The binder covers one face of a β-sheet in a lipoprotein from Alphaproteobacteria. This face offers a patch of methionine, valine and leucine side chains with polar and charged residues around it, and the binder also reaches nearby loops and the target's N-terminal helix.

Target sequence: MVKKVFVSAAMALAAAACQTQQNQPQPDVWSANYNVSFDVMVACLAAPPPPAFQVYAPAFPEAGMARIVFIPANTPQARSEYVVLQMVGNNSMVSWKRFGNTTGSGLDWLDGEARKRANACAGM

Starting binder: PSEKEKLAQFKKDVKEAQGMTTEELEKVAKKMAEKLKNDEMAKDPIKEAQELYKKAKAKAKTPGEKQEAKDVLTDLVKILIYHQLFGNN

Here is the predicted structure of the unmutated complex.
Amino acid sequence: MVKKVFVSAAMALAAAACQTQQNQPQPDVWSANYNVSFDVMVACLAAPPPPAFQVYAPAFPEAGMARIVFIPANTPQARSEYVVLQMVGNNSMVSWKRFGNTTGSGLDWLDGEARKRANACAGM
Amino acid sequence: PSEKEKLAQFKKDVKEAQGMTTEELEKVAKKMAEKLKNDEMAKDPIKEAQELYKKAKAKAKTPGEKQEAKDVLTDLVKILIYHQLFGNN
């Protein structure tokens, strides 16, 4: 395809507009770049959390991408996860997502806790 | 599209970007960043990656440094592809 990335980007935008909210992931809540490698970030985010939280084993849907569930121990229905992208050198991007109808449910503090955990994993 | 379809498209788009020249990557990055300018969730990682590329490009003199700059630019394009496919734009 001569219009490689441009065509792909256009298709993605149109497709994203057609999604329903009920059974789809919410948009990214925050996204940040970190000066730690993919392997270090994934290993740290997947480490056992403080008792108020649960973490699932990382999922690797493709090379250079990981998904790590991070949820409150007492609110497991608050499905939420990190997406970690591999970048060159000692760099990675982390994106934080919530699933389902959790916006406005008193769980906004979770977004901050997830950010604090990712920052700590990067030595920040 | 489903999460599986978005993932397949991400893999395809990243592979295509990895085959581009610096000039092609710069053109794509500029166009995609403009499309995402109102995405509040993506703006900080995009801006930071743009600044990292500007610095890397400005100081790149050796072939190795020029390749490092291109790698930083490829990372910027990867961030843009991610947010275009998985963001709320």
């Amino acid at each position: 395809m001569v219009k490689k990335v441009f065509v792909s980007a256009a298709m993605a935008l149109a497709a994203a507009a057609c999604q329903t909210q009920q059974n789809q992931p919410q948009p990214d809540v925050w996204s940040a770049n970190y000066n730690v490698s993919f392997d270090v970030m994934v290993a740290c985010l997947a480490a056992p959390p403080p008792p108020a939280f649960q973490v699932y084993a990382p999922a690797f849907p493709e090379a250079g991408m990981a998904r790590i569930v991070f949820i409150p121990a007492n609110t497991p229905q608050a499905r939420s996860e990190y997406v970690v992208l591999q970048m060159v050198g000692n760099n990675s991007m982390v994106s934080w997502k919530r699933f389902g109808n959790t916006t406005g449910s008193g769980l906004d503090w979770l977004d901050g806790e997830a950010r604090k955990r990712a920052n700590a994993c990067a030595g920040m | 599209p489903s999460e599986k379809e978005k993932l397949a498209q991400f893999k395809k788009d990243v592979k295509e970007a990895q085959g581009m020249t610096t000039e092609e990557l710069e053109k794509v990055a500029k166009k995609m960043a403009e499309k995402l300018k109102n995405d509040e969730m993506a703006k900080d990682p995009i801006k930071e990656a743009q600044e990292l590329y500007k610095k890397a490009k400005a100081k790149a003199k050796t072939p190795g440094e020029k390749q490092e700059a291109k790698d930083v630019l490829t990372d910027l394009v990867k961030i843009l592809i991610y947010h275009q496919l998985f963001g709320n734009n």

All structures and binding outcomes here are computed predictions, not assay results. Swaps are always in the 89-residue helical binder, and the partners a binder residue touches are always the target's.

## Round 1: A49H and Y82K

Binder Ala49 only grazes Asn33, whereas Tyr82 hydrogen-bonds to Asp28 and lies across Val83, Leu85, Met93 and Ser95. With both swapped, the modelled interaction gets much weaker, and no reliable pose emerges. Putting a charge where a ring covered nonpolar residues is the likely cause, though it is not tested alone.

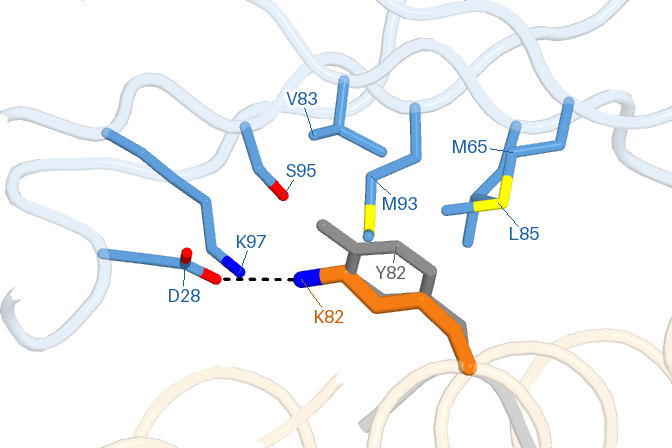
Y82K is shown with the old side chain gray, the new one orange, and target residues, including Asp28, Leu85 and Met93, blue. These views use one predicted model apiece and draw its polar contacts as dashes; a bond that most other predictions lack is treated as absent in the text.

## Round 2: D75M and N88F

Binder Asp75 touches Met87 and Val88 and hydrogen-bonds to the Val88 backbone, while Asn88 rests on Pro27. The pair weakens the modelled interaction. Both new residues keep those neighbours, but Met75 lacks the hydrogen bond, the binder shifts, and its Tyr82 loses the bond to Asp28. Added hydrophobic bulk apparently does not repay these losses.

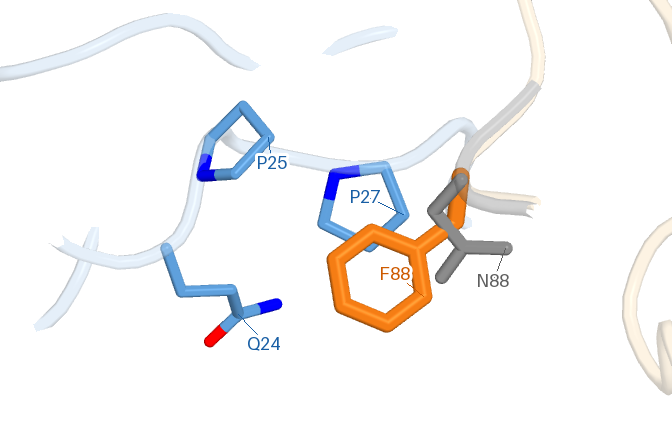
N88F appears beside target Gln24, Pro25 and Pro27.

## Round 3: E3R, D13Y, K78R and I79V

Binder Glu3 forms a salt bridge with Arg67, Asp13 has no stable partner, Lys78 bonds to the Gln86 backbone, and Ile79 touches Met87 and Met93. Again the modelled interaction gets weaker. In a shifted pose, Tyr13 reaches Leu13 and Arg78 adds a bond to the Ala63 backbone. Arg3 pairs with Glu81 but sits near positive Arg67, and the shorter Val79 loses Met87, costs that may outweigh the gains.

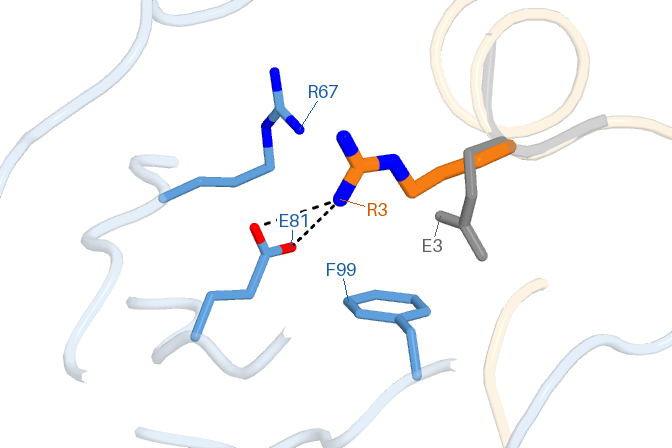
E3R is drawn near target Arg67, Glu81 and Phe99, with the old binder overlaid on the new pose.

## Round 4: M41A and D71A

Binder Met41, in helix 3, leans on Asp28 and Val29, and Asp71, in helix 4, brushes Val88. The modelled interaction gets stronger, and this design replaces the start as the running best. Ala41 touches Asp28 and Trp30 and forms a backbone-to-backbone hydrogen bond with Ser31, while Ala71 settles against Val88. Smaller side chains probably let the helices approach the sheet more closely.

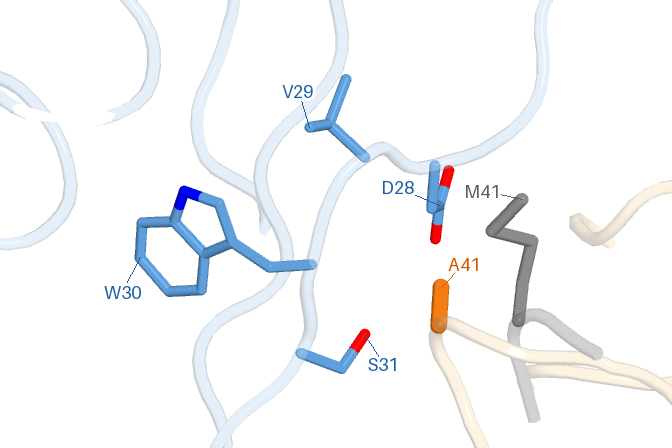
M41A is shown with target Asp28, Val29, Trp30 and Ser31.

## Round 5: Q18K, A41F, L80I and H83F

Binder Ala41 sits against Asp28, Trp30 and Ser31, His83 skims the sheet, and Gln18 and Leu80 have no lasting contacts. The result is a much weaker modelled interaction. The pose moves, with Phe83 meeting Ser31 and Met93, and Phe41 trading Trp30 and the backbone bond for Val29. A ring may be too bulky at position 41.

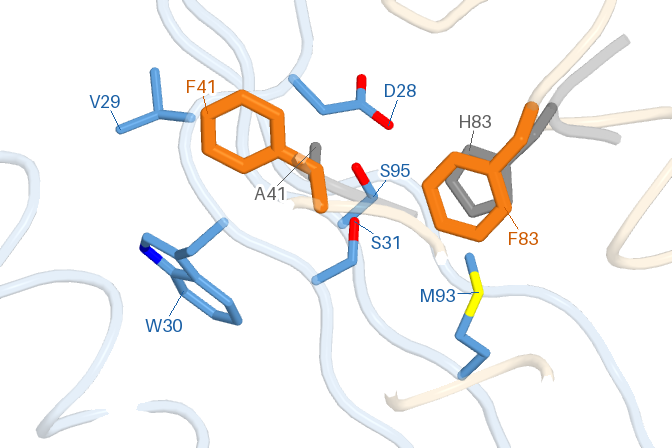
A41F and H83F are shown with target Asp28, Val29, Trp30, Ser31 and Met93.

## Round 6: Y82H and H83L

Binder Tyr82 bonds to Asp28 and covers the hydrophobic patch, beside the loosely engaged His83. These swaps make the modelled interaction much weaker. His82 bonds to Asp28 and Ser95 but loses Met65, Leu83 hardly reaches Ser31, and Ala41 loses its contacts as the binder shifts. Hydrogen bonds seem a poor substitute for the larger ring, although Leu83 may share the blame.

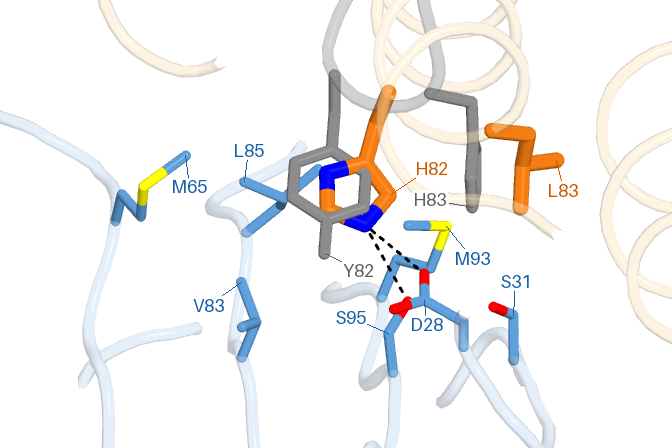
Y82H and H83L appear among target Asp28, Ser31, Met65, Met93 and Ser95.

## Round 7: P1Y and K11L

Binder Pro1 lightly touches Ala15, Ala16 and Gln19, and Lys11 grazes Glu62 and Ala63. The modelled interaction weakens. Tyr1 finds no stable partner and Leu11 rests on Glu62, small changes that do not explain the result.

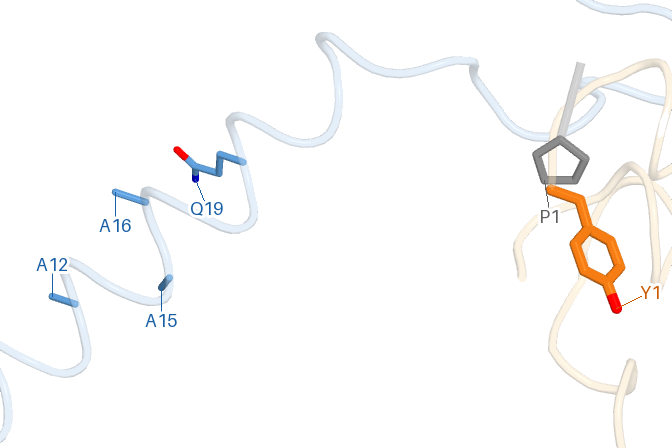
P1Y is drawn with target Ala12, Ala15, Ala16 and Gln19.

## Round 8: S2T, K31E, A56E and H83F

Binder His83 skims Asp28, Ser31, Met93 and Ser95, Ser2 brushes Gln19, and Lys31 and Ala56 lack regular partners. Together the swaps strengthen the modelled interaction, and all are carried forward. Of the new residues, only Phe83 engages the target, at Asp28 and Met93. Elsewhere, binder Met32 gains Phe6 and Ala41 loses its backbone bond. An aromatic ring against methionine plausibly helps, in which case other swaps masked its benefit in round 5.

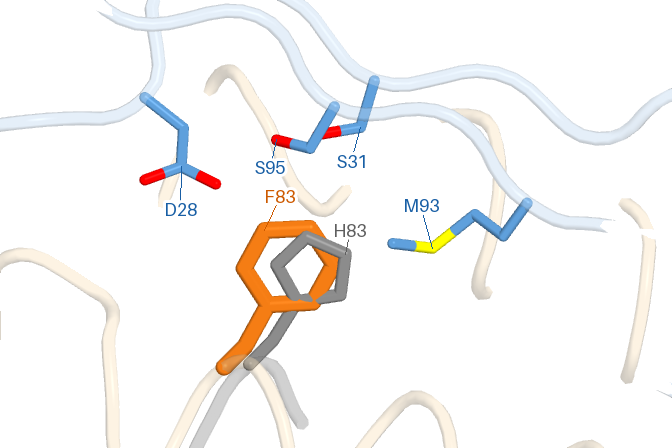
H83F is shown with target Asp28, Ser31, Met93 and Ser95.

## Round 9: A41M and A71D

Binder Ala41 touches Asp28 and Trp30, and Ala71 touches Val88. With the starting residues restored, the modelled interaction gets weaker. Asp71 keeps Val88, but Met41 exchanges Trp30 for Val29, while binder Phe83 loses Asp28 and Phe86 loses Met65. This supports the idea that the alanine pair allows a closer fit.

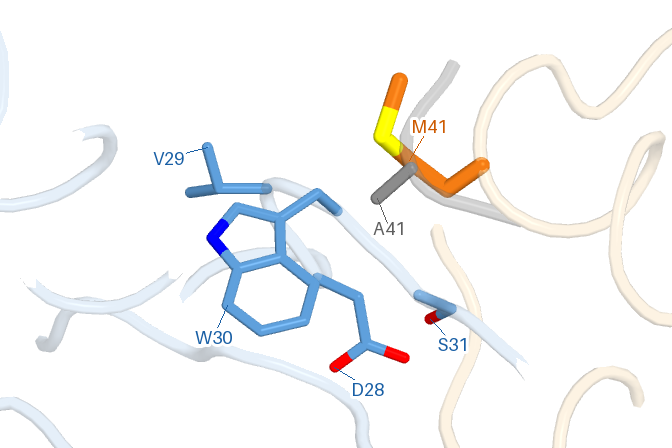
A41M appears beside target Asp28, Val29, Trp30 and Ser31.

## Round 10: E31D and E48I

Binder Glu31, in helix 2, has no consistent partner, and Glu48, in helix 3, just reaches Asn33. The modelled interaction becomes far weaker. Ile48 now lies against Asn33 and binder Glu16 gains Val5, so the contacts leave this drop unexplained.

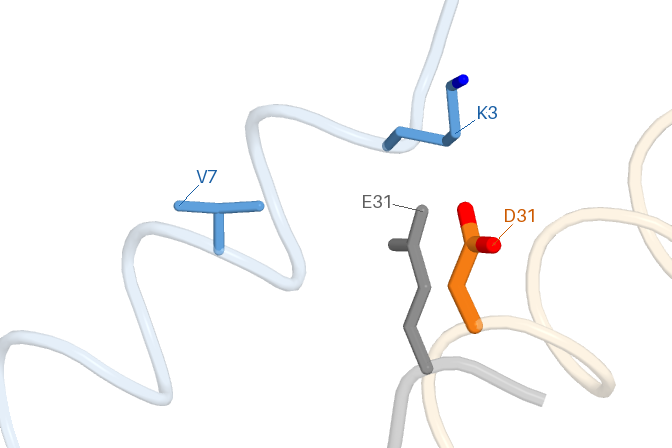
E31D is drawn with target Lys3 and Val7.

## Round 11: M20I and K78T

Binder Met20, in a loop, contacts Val2 and Phe6, while Lys78 bonds to the Gln86 backbone and lies along Met87. A much weaker modelled interaction follows, with no dependable pose. Threonine is probably too short to reach that backbone, and branched isoleucine may fit less well than flexible methionine.

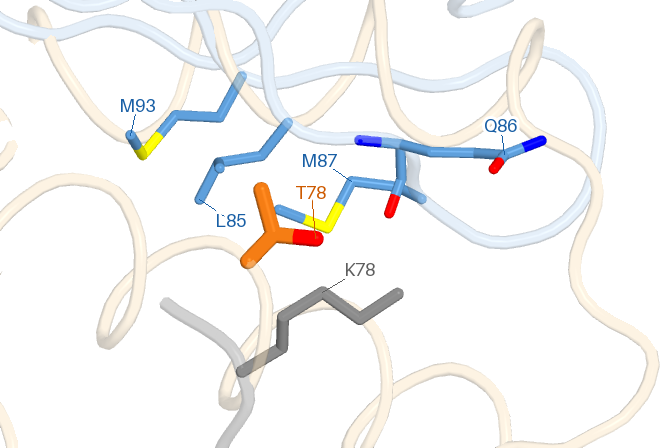
K78T is overlaid on the earlier pose, near target Leu85, Gln86, Met87 and Met93.

## Round 12: K11P and E48D

Binder Lys11, in helix 1, now touches Ala63, and Glu48 grazes Asn33. This pair makes the modelled interaction stronger and joins the running best. Pro11 rests on Glu62, while Asp48 stays marginal. Binder Leu7 gains Arg67 and Glu16 gains Val5, though Ala71 loses Val88 and Glu3 nears negative Glu81. Proline may adjust how helix 1 lies, but neither swap is isolated.

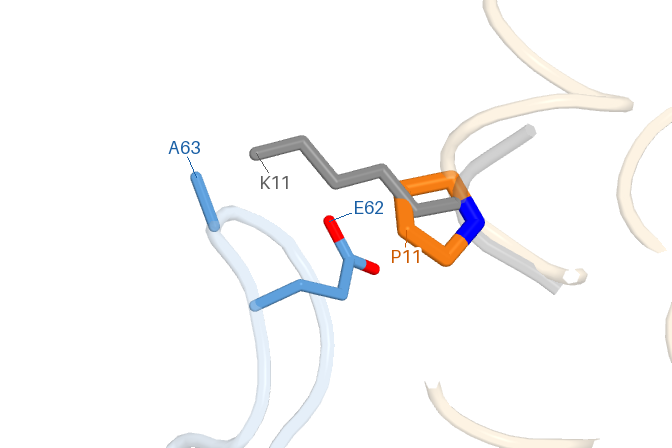
K11P is shown beside target Glu62 and Ala63.

## Round 13: P1F and E3K

Binder Pro1 touches Ala12, and Glu3 pairs with Arg67 close to Glu81. Here the modelled interaction gets weaker. Phe1 has no firm contact, Lys3 puts a positive charge near Arg67, and binder Leu7 loses that arginine. As in round 3, replacing the salt bridge with repulsion probably hurts.

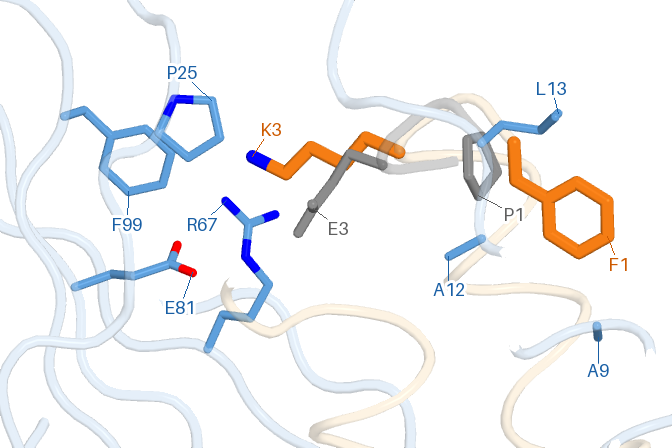
E3K and P1F are drawn with target residues including Ala12, Arg67 and Glu81.

## Round 14: E3Q, Q9E, Y82F and F83Y

Binder Glu3 pairs with Arg67, Gln9 has no settled partner, and Tyr82 and Phe83 both cover Asp28 and Met93. The modelled interaction weakens sharply, and the binder cannot be placed with confidence. Gln3 lacks the charge for the salt bridge, Phe82 lacks the hydroxyl that bonded to Asp28, and Tyr83 adds one near Met93. Any of these could contribute.

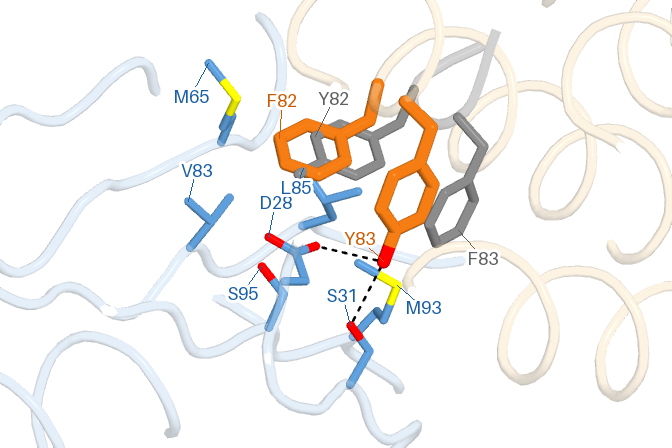
Y82F and F83Y appear with target Asp28, Ser31, Leu85 and Met93.

## Round 15: P11K and A41M

Binder Pro11 contacts Glu62, and Ala41 contacts Asp28 and Trp30. Reverting both leaves the modelled interaction much weaker, even though Lys11 forms a salt bridge with Glu62. Met41 again exchanges Trp30 for Val29, binder Phe83 loses Asp28, and Leu7 loses Arg67. The overall fit seems to matter more than an extra charge pair.

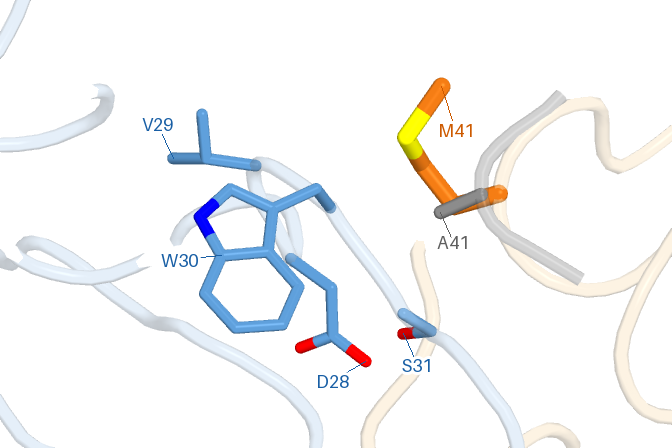
A41M is shown against target Asp28, Val29, Trp30 and Ser31.

## Round 16: L7M and D13N

In helix 1, binder Leu7 lies against Pro61 and Arg67, and Asp13 against Phe6. The swaps weaken the modelled interaction. Neither new residue holds a contact, the pose shifts, and binder Glu3 loses its salt bridge. The original pair may help keep this helix in place.

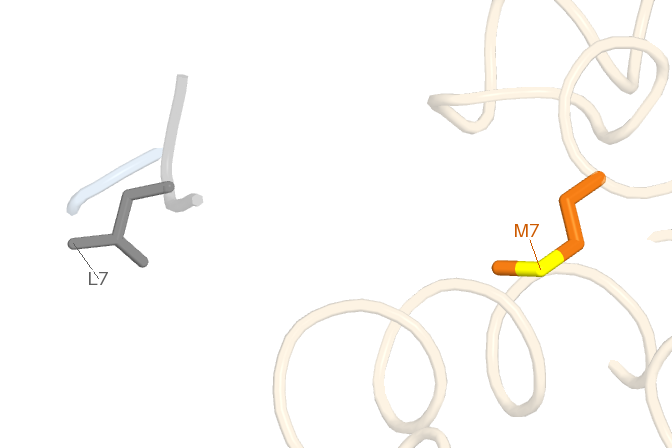
L7M is shown with the old binder overlaid on the new pose and no target residue near enough to draw.

## Round 17: P11F and M20V

Binder Pro11 touches Glu62, and Met20 touches Val2. The modelled interaction gets far weaker, and no trustworthy pose is found. As in round 11, a β-branched residue at position 20 may fit poorly, though the bulky Phe11 could also be responsible.

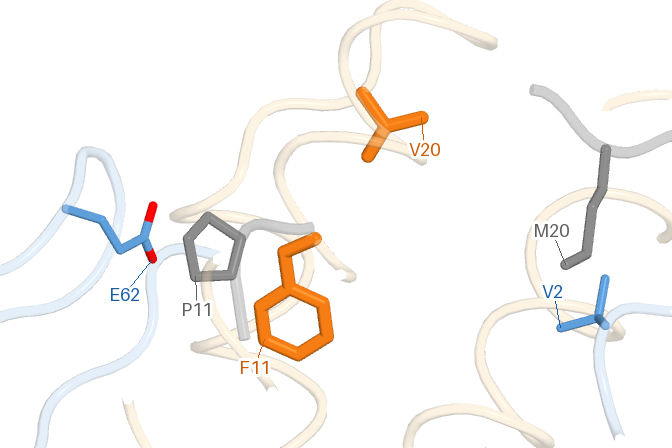
M20V and P11F are overlaid on the earlier pose, with target Val2 and Glu62.

## What this target wants

The best design comes from round 12, with a modelled interaction much stronger than the start's. It carries S2T, K11P, K31E, M41A, E48D, A56E, D71A and H83F.

Final binder: PTEKEKLAQFPKDVKEAQGMTTEELEKVAKEMAEKLKNDEAAKDPIKDAQELYKKEKAKAKTPGEKQEAKAVLTDLVKILIYFQLFGNN

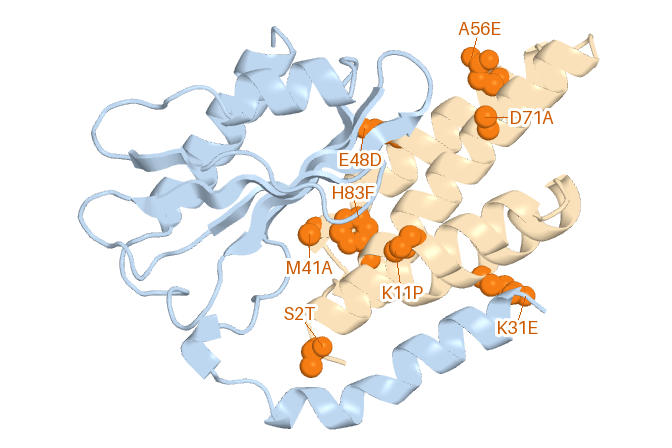
The final complex shows the target in pale blue, the binder in pale orange, and side chains changed from the start as orange spheres.

The predictions favor an interface centred on binder helix 4. Tyr82 supplies a ring for the hydrophobic patch and a hydroxyl for target Asp28, while nonpolar Ile79 and Phe83 cover target Met93. Binder Asp75 and Lys78 supply polar groups that reach the target's backbone.

Around this core, the predictions favor small alanines at binder positions 41 and 71, an acid at 3 facing target Arg67, and Leu7 and Pro11 along the neighbouring target loop. Binder Pro45 sits on the sheet, and nonpolar Met20, Val28 and Met32 meet the target's N-terminal helix.

They disfavor designs that replace Tyr82, add bulk at 41, put a positive charge at 3 or β-branching at 20, or remove the hydrogen bonds at 75 and 78. Because every round combines swaps, each preference at a single position remains an inference.